Student: The target is the ACT domain-containing protein ACR from Mesangiospermae.

Target sequence: MCSMLYIETADRPGLLLEVIKIITDVNVDVESAEIDTEGLVAKDKFHVSYRGAKLNSSLSQVLVNCLRYYLRRPETDEDSY

Starting antibody Fv, numbered sequentially along each chain: VH: EVQLQESGAELMKPGASVKISCKATGYTFTHYKMEWIKQRPGHSLEWIGEIRPNNGETYYNEKVKGKVTFTADASSNTAYMQLSSLTSEDSAVYYCARYNNALGYWGQGTTLTVSS VL: DIELTQSPATLSVTPGDSVSLSCRASQSIHVFLHWYQQKSHESPRLLIKYVSQLYSGIPSRFSGSGSGTDFTLSINSVETEDFGVYFCQQSISRPRTFGGGTKLDIK

Predicted starting complex, target first:
Amino acid sequence: MCSMLYIETADRPGLLLEVIKIITDVNVDVESAEIDTEGLVAKDKFHVSYRGAKLNSSLSQVLVNCLRYYLRRPETDEDSY
Amino acid sequence: EVQLQESGAELMKPGASVKISCKATGYTFTHYKMEWIKQRPGHSLEWIGEIRPNNGETYYNEKVKGKVTFTADASSNTAYMQLSSLTSEDSAVYYCARYNNALGYWGQGTTLTVSS
Amino acid sequence: DIELTQSPATLSVTPGDSVSLSCRASQSIHVFLHWYQQKSHESPRLLIKYVSQLYSGIPSRFSGSGSGTDFTLSINSVETEDFGVYFCQQSISRPRTFGGGTKLDIK
């Protein structure tokens, strides 16, 4: 059985590959995905597992924090936050 | 070192059943899905399905519905694929492969020949 | 089922040549595309996962690109050990499917 990771963010070139790299770097398996774009917004669902099971709360929080950091990087002024 | 060792070649008659084994060493067996892949001579690779050894959950290709059954024995670190009602179309090499985002480790293949 | 079509079916080259192998999907698989090599009488070997992530132990002369429906495996300066059949495979959904393969032969 899998956990579902939902990401809704501004779409940009290379976004999906970087998201997947973040997921795989913590040894999370992607079992399947539903990838959509609505206007300029990426709406991605990833069905994921860790060590054959649903993600526990600790790993879920680590993964969410990594993704949140990546997805919040400024795109306009490189000095702004 | 991760290794997947499959059972030896099989020569079977039509209508029989066969059980192919895949013994895993070098990793925690219940942490990764085992997938099964068929390759007939001169053909591409065909995904048969998968088993999650942790809980026995399976998914089968619709094309093999009723033909194939997967099992896994965590005490022996062995996955099994049983094929029933064999026909000449089941003659192929059968691979087990460990899933970790892609299929990074493969068994050596089990050749099944079905002839009268 | 998502169909993967590989072209060309056979590609004959001399060692030292650079080559590109094509894989096309019947619908978008985004970046959920992996590449395998199979030499005669051997099991398949993973080369690249997720379009462009080189698998451990695979030489850097292999690279991958593409997204959506069109994907390319490139081999810069083919070596004699590279001859064999190359398969693409999608993992976005079940059933998993493989392409028909491209055979890389010595000229």

Tutor: Every structure and binding effect discussed here is computed rather than measured.

Student: What does the first trial, H:Y32F+L:R96N in the binder's heavy and light chains, do?

Tutor: Predicted binding is about the same, so the start remains the working design. Either ring at H:32 in CDR-H1 only grazes target D29. The CDR-L3 replacement loses a hydrogen bond to target E31's backbone, with no evident net cost.

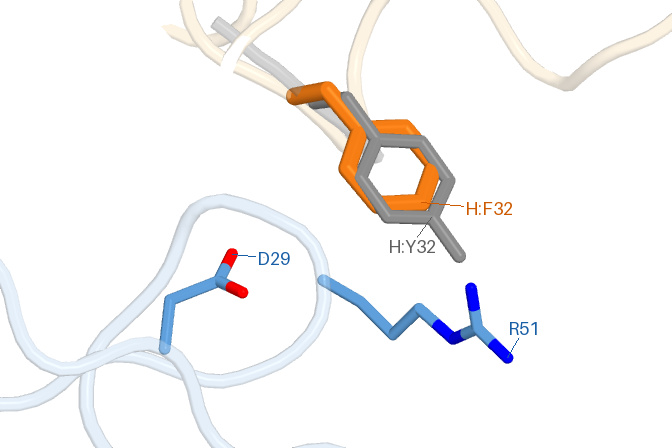
H:Y32F near target D29 and R51, with the old side chain gray, the new one orange and target residues blue. Throughout, dashed lines are the polar contacts of just the one model drawn; only those that persist from model to model count as bonds in the text.

Student: And H:N55D+L:R94K?

Tutor: This is expected to be a stronger binder and becomes the working design. H:N55 in CDR-H2 brushes target M1, and L:R94 in CDR-L3 forms a salt bridge with target E31, whereas neither new residue holds a steady contact. H:R52 also loses its bridge to E31, so the contacts don't explain the gain.

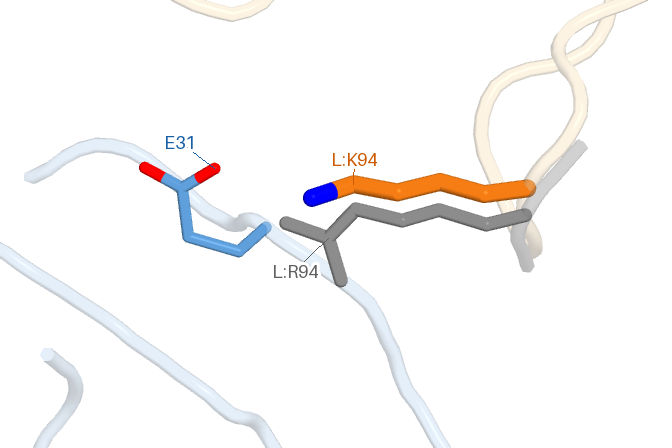
L:R94K beside target E31.

Student: What about H:N54R+L:Y50N?

Tutor: A far weaker binder is expected, with no reliable placement on the target. In the working design, H:N54 in CDR-H2 hardly reaches target G52, while L:Y50 in CDR-L2 rests against the target's helical I20 and T24. Losing that ring may be costly, though the bulky new arginine could contribute.

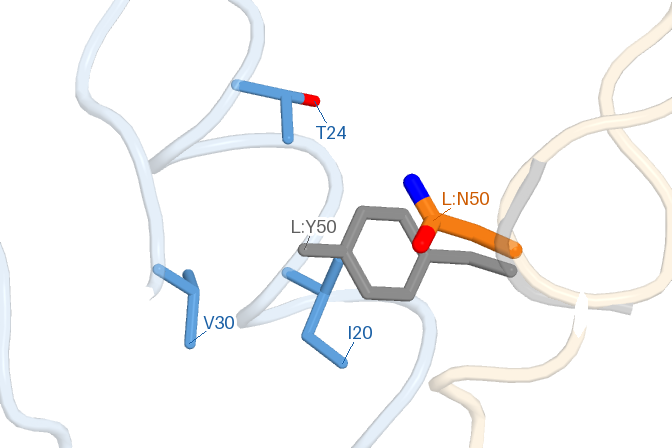
L:Y50N overlaid on the earlier pose, with target I20, T24 and V30.

Student: How does H:N54H+L:F32Y fare?

Tutor: It too is expected to bind far more weakly, and its pose is uncertain. L:F32 in CDR-L1 normally nestles among target I20, V30, A33, I35 and F46. Tyrosine would plausibly bury a polar hydroxyl in that greasy patch, but this trial cannot separate that from the histidine's effect.

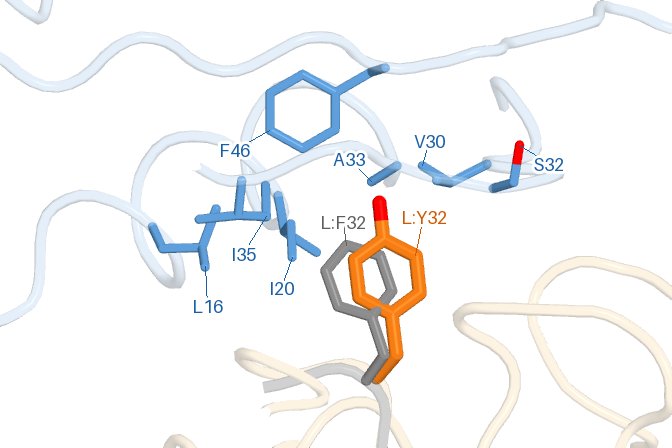
L:F32Y overlaid on the earlier pose, among target I20, V30, A33, I35 and F46.

Student: What comes of H:Y99F+H:G104N?

Tutor: The pair is expected to give a stronger binder, and both CDR-H3 replacements carry forward. Without its hydroxyl, H:99 gives up a hydrogen bond to target V30's backbone but packs against target E31 as well as D29. H:R52 regains its salt bridge to E31 and its bond to target G52's backbone. H:104 has no stable contact either way, so any contribution is probably indirect.

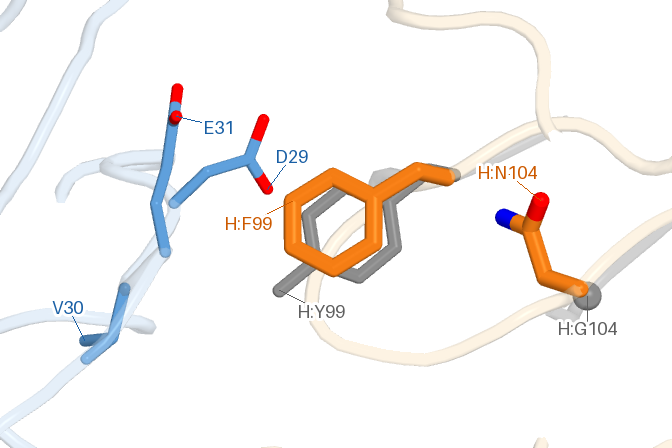
H:Y99F+H:G104N with target D29, V30 and E31.

Student: And L:Y50S+L:I92L?

Tutor: Expect a much weaker binder than the new working design. Serine only skims target L17 and I20, where tyrosine covers I20 and T24. In CDR-L3, leucine still leans on target A33 but loses isoleucine's backbone hydrogen bond to it. Some heavy-chain contacts vanish too, suggesting a wider shift.

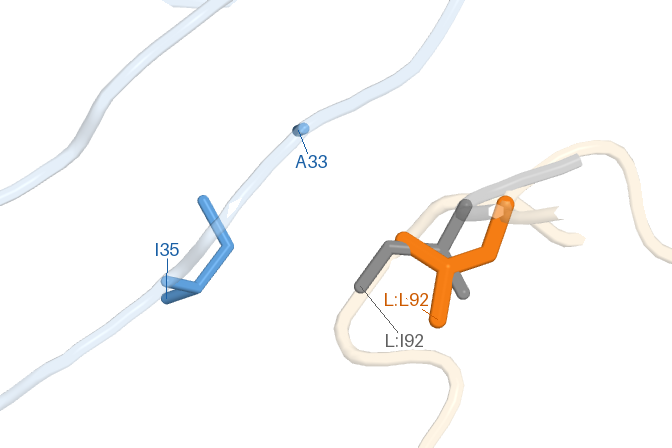
L:I92L beside target A33 and I35.

Student: What happens with H:N54I+L:Y50I?

Tutor: Predicted binding is far weaker. Isoleucine at H:54 cannot make the side-chain hydrogen bond asparagine can offer, and the bond to target G52's backbone disappears. At L:50 it keeps target I20 but misses T24. Either loss could matter.

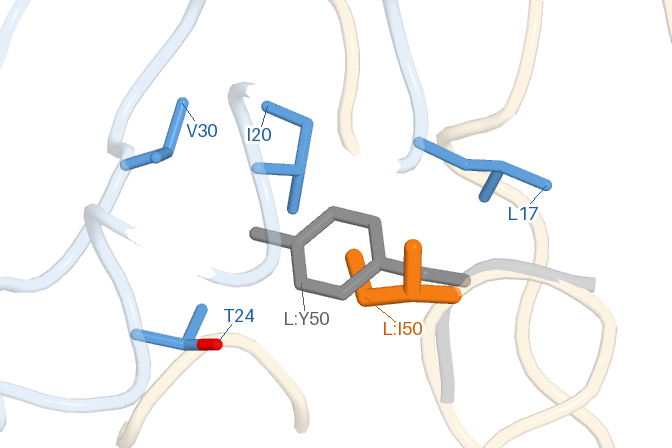
L:Y50I with target L17, I20, T24 and V30.

Student: How about H:R52N+L:I92E?

Tutor: That is expected to be a weaker binder. Asparagine in CDR-H2 keeps the bond to target G52 but loses the salt bridge to target E31. Glutamate keeps the backbone bond to target A33 without packing against it, perhaps because a charge suits that nonpolar spot poorly.

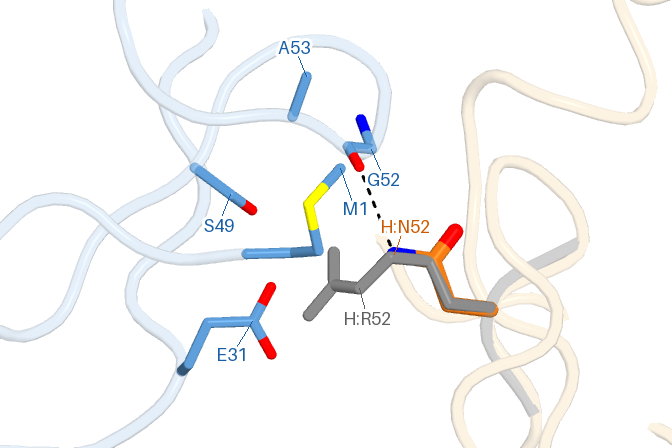
H:R52N near target M1, E31 and G52.

Student: And H:R52T+L:I92L?

Tutor: Binding is expected to be essentially unchanged, and the working design stays. Threonine loses both the bridge to target E31 and the bond to target G52, while leucine preserves packing and backbone bonding with target A33. The arginine thus looks dispensable, which points tentatively to glutamate as the previous trial's problem.

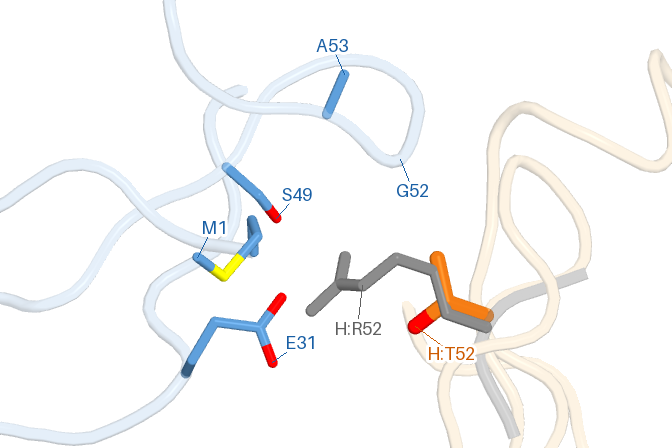
H:R52T near target M1, E31 and G52.

Student: What does H:T30K+L:Y50V do?

Tutor: It yields a weaker predicted binder. H:30 in CDR-H1 stays at the fringe of target R51 and G52. Valine, like isoleucine, reaches target I20 but not T24, suggesting that a small branched side chain covers this helix less well than a ring.

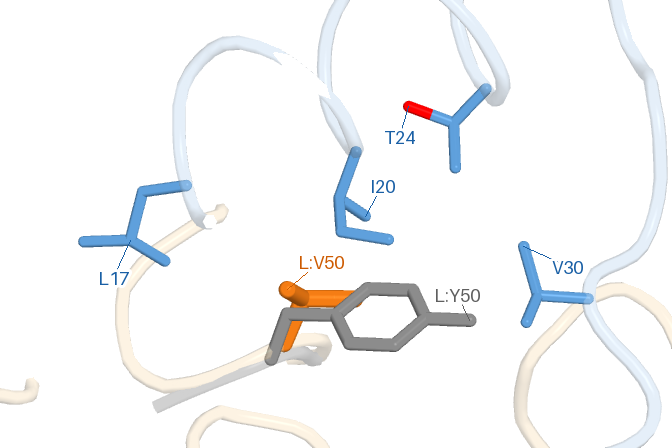
L:Y50V with target L17, I20, T24 and V30.

Student: What about H:N101D+L:V31D?

Tutor: A much weaker binder is expected, and no dependable pose emerges. H:N101 in CDR-H3 normally hydrogen-bonds to target D29 and the backbone of V28 and V30. Aspartate lacks the amide donor and could repel D29. L:V31 in CDR-L1 lies against target L16 and L17, unfavorable neighbors for a charge, so either replacement could be responsible.

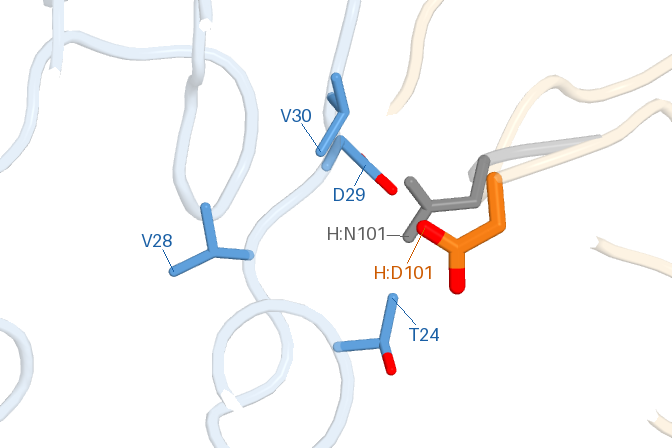
H:N101D overlaid on the earlier pose, with target V28, D29 and V30.

Student: And H:N100H+L:S91K?

Tutor: This variant is expected to bind more weakly. Histidine in CDR-H3 retains a hydrogen bond to target D29 and adds packing there and on N27. Lysine in CDR-L3 bonds to target V30's backbone, where serine merely grazes E31 and S32. However, H:K33's packing and H:R52's bridge with target E31 disappear, so the larger residues may disturb their neighbors.

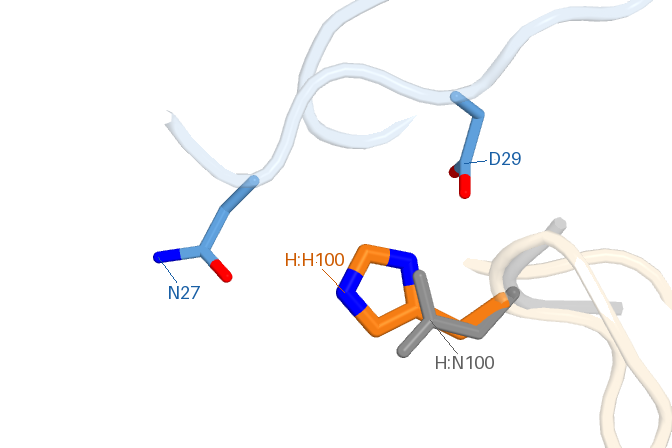
H:N100H beside target N27 and D29.

Student: How does L:F32Y+L:I92L turn out?

Tutor: The prediction is a far weaker binder, without a trustworthy pose. Leucine is tolerated beside target A33 when paired with H:R52T, so suspicion falls on the hydroxyl entering the hydrophobic patch around L:F32.

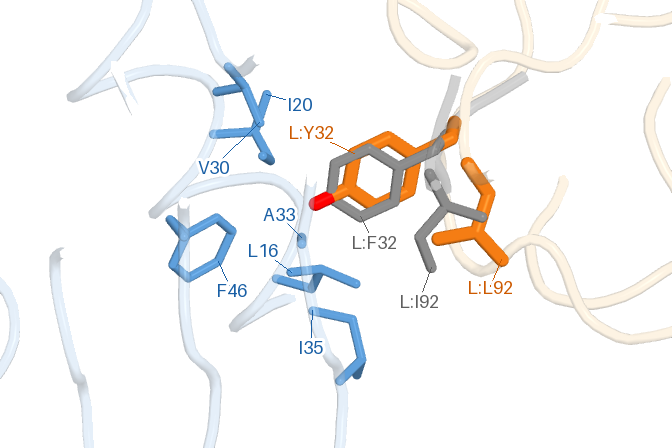
L:F32Y+L:I92L among target I20, A33, I35 and F46.

Student: What about H:T30Y+L:I92M?

Tutor: It is expected to be a weaker binder. Tyrosine, like threonine, scarcely meets target R51 and G52. Methionine keeps the backbone bond to target A33 but loses the packing, as glutamate does, hinting that a branched hydrophobic side chain fits better.

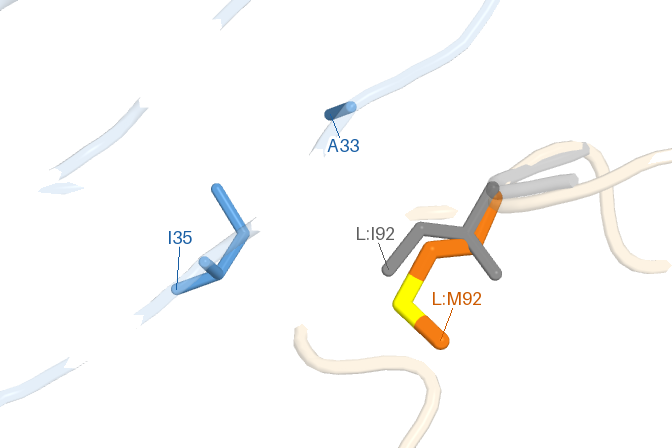
L:I92M beside target A33 and I35.

Student: And L:F32Y+L:S52A?

Tutor: Far weaker binding is expected, again with no settled pose. L:S52 in CDR-L2 only brushes target L17, whereas L:F32 sits against target I20, A33, I35 and F46. Every pairing containing L:F32Y fares this way, which implicates it, although it is never tried alone.

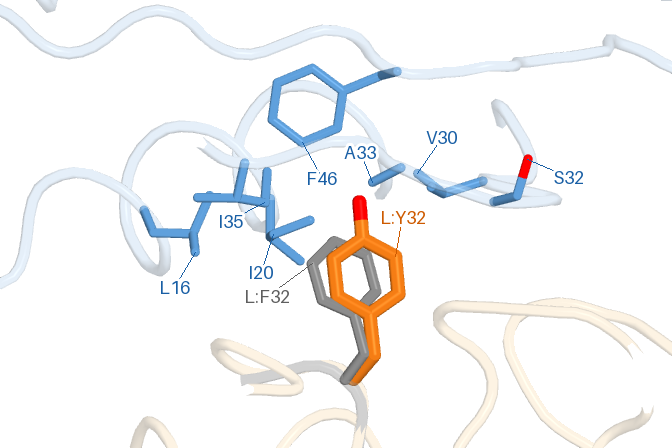
L:F32Y overlaid on the earlier pose, with target I20, A33, I35 and F46.

Student: What does H:K33L+L:Q53M give?

Tutor: It is expected to be a stronger binder, and both replacements are kept. Leucine in CDR-H1 gives up lysine's salt bridge but still packs against target E31. Methionine in CDR-L2 lies against target K21, which glutamine only grazes. H:F99 and L:F32 also gain packing on target V30, and H:R52 on target M1. Better nonpolar fit may explain the gain, but neither replacement can take sole credit.

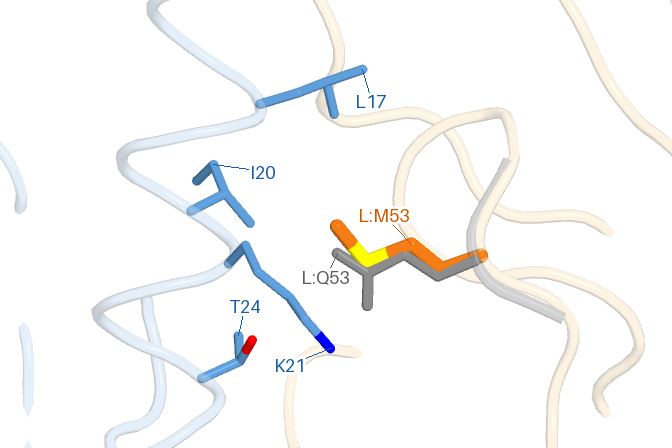
L:Q53M with target L17, I20, K21 and T24.

Student: Which design is best overall?

Tutor: The one carrying H:K33L+H:N55D+H:Y99F+H:G104N+L:Q53M+L:R94K. It is expected to be a far stronger binder than the start, and its interface is confidently modelled.

Its sequence: VH: EVQLQESGAELMKPGASVKISCKATGYTFTHYLMEWIKQRPGHSLEWIGEIRPNDGETYYNEKVKGKVTFTADASSNTAYMQLSSLTSEDSAVYYCARFNNALNYWGQGTTLTVSS VL: DIELTQSPATLSVTPGDSVSLSCRASQSIHVFLHWYQQKSHESPRLLIKYVSMLYSGIPSRFSGSGSGTDFTLSINSVETEDFGVYFCQQSISKPRTFGGGTKLDIK

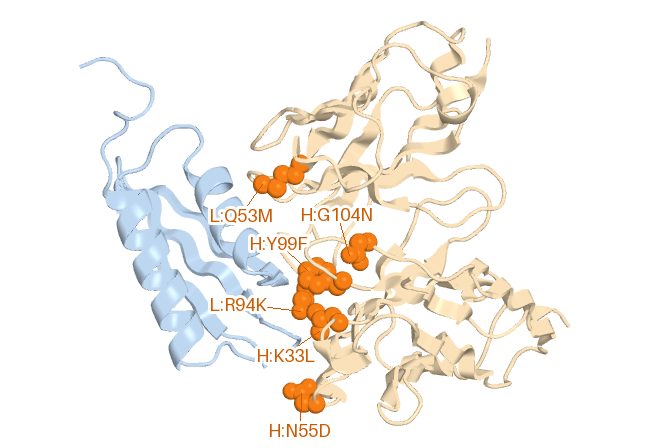
The final complex, with the target pale blue, the binder pale orange and side chains that differ from the start as orange spheres.

Student: So what does this target want from a binder?

Tutor: The predictions favor nonpolar cover for its helix and the adjoining strand. That means phenylalanine at L:32, valine at L:31 against target L16 and L17, tyrosine at L:50 over target I20, and methionine at L:53 along target K21. At L:92, isoleucine or possibly leucine supplies packing and a backbone bond to target A33.

Around target D29, they favor neutral hydrogen-bonding asparagines at H:100 and H:101. Beside target E31, nonpolar packing from H:L33 and H:F99 serves well, and individual salt bridges appear expendable.

They argue against a hydroxyl at L:32, smaller residues at L:50, acids at L:31, L:92 or H:101, and extra bulk at H:100 together with L:91. Because the replacements all come in pairs, each single-position preference remains an inference.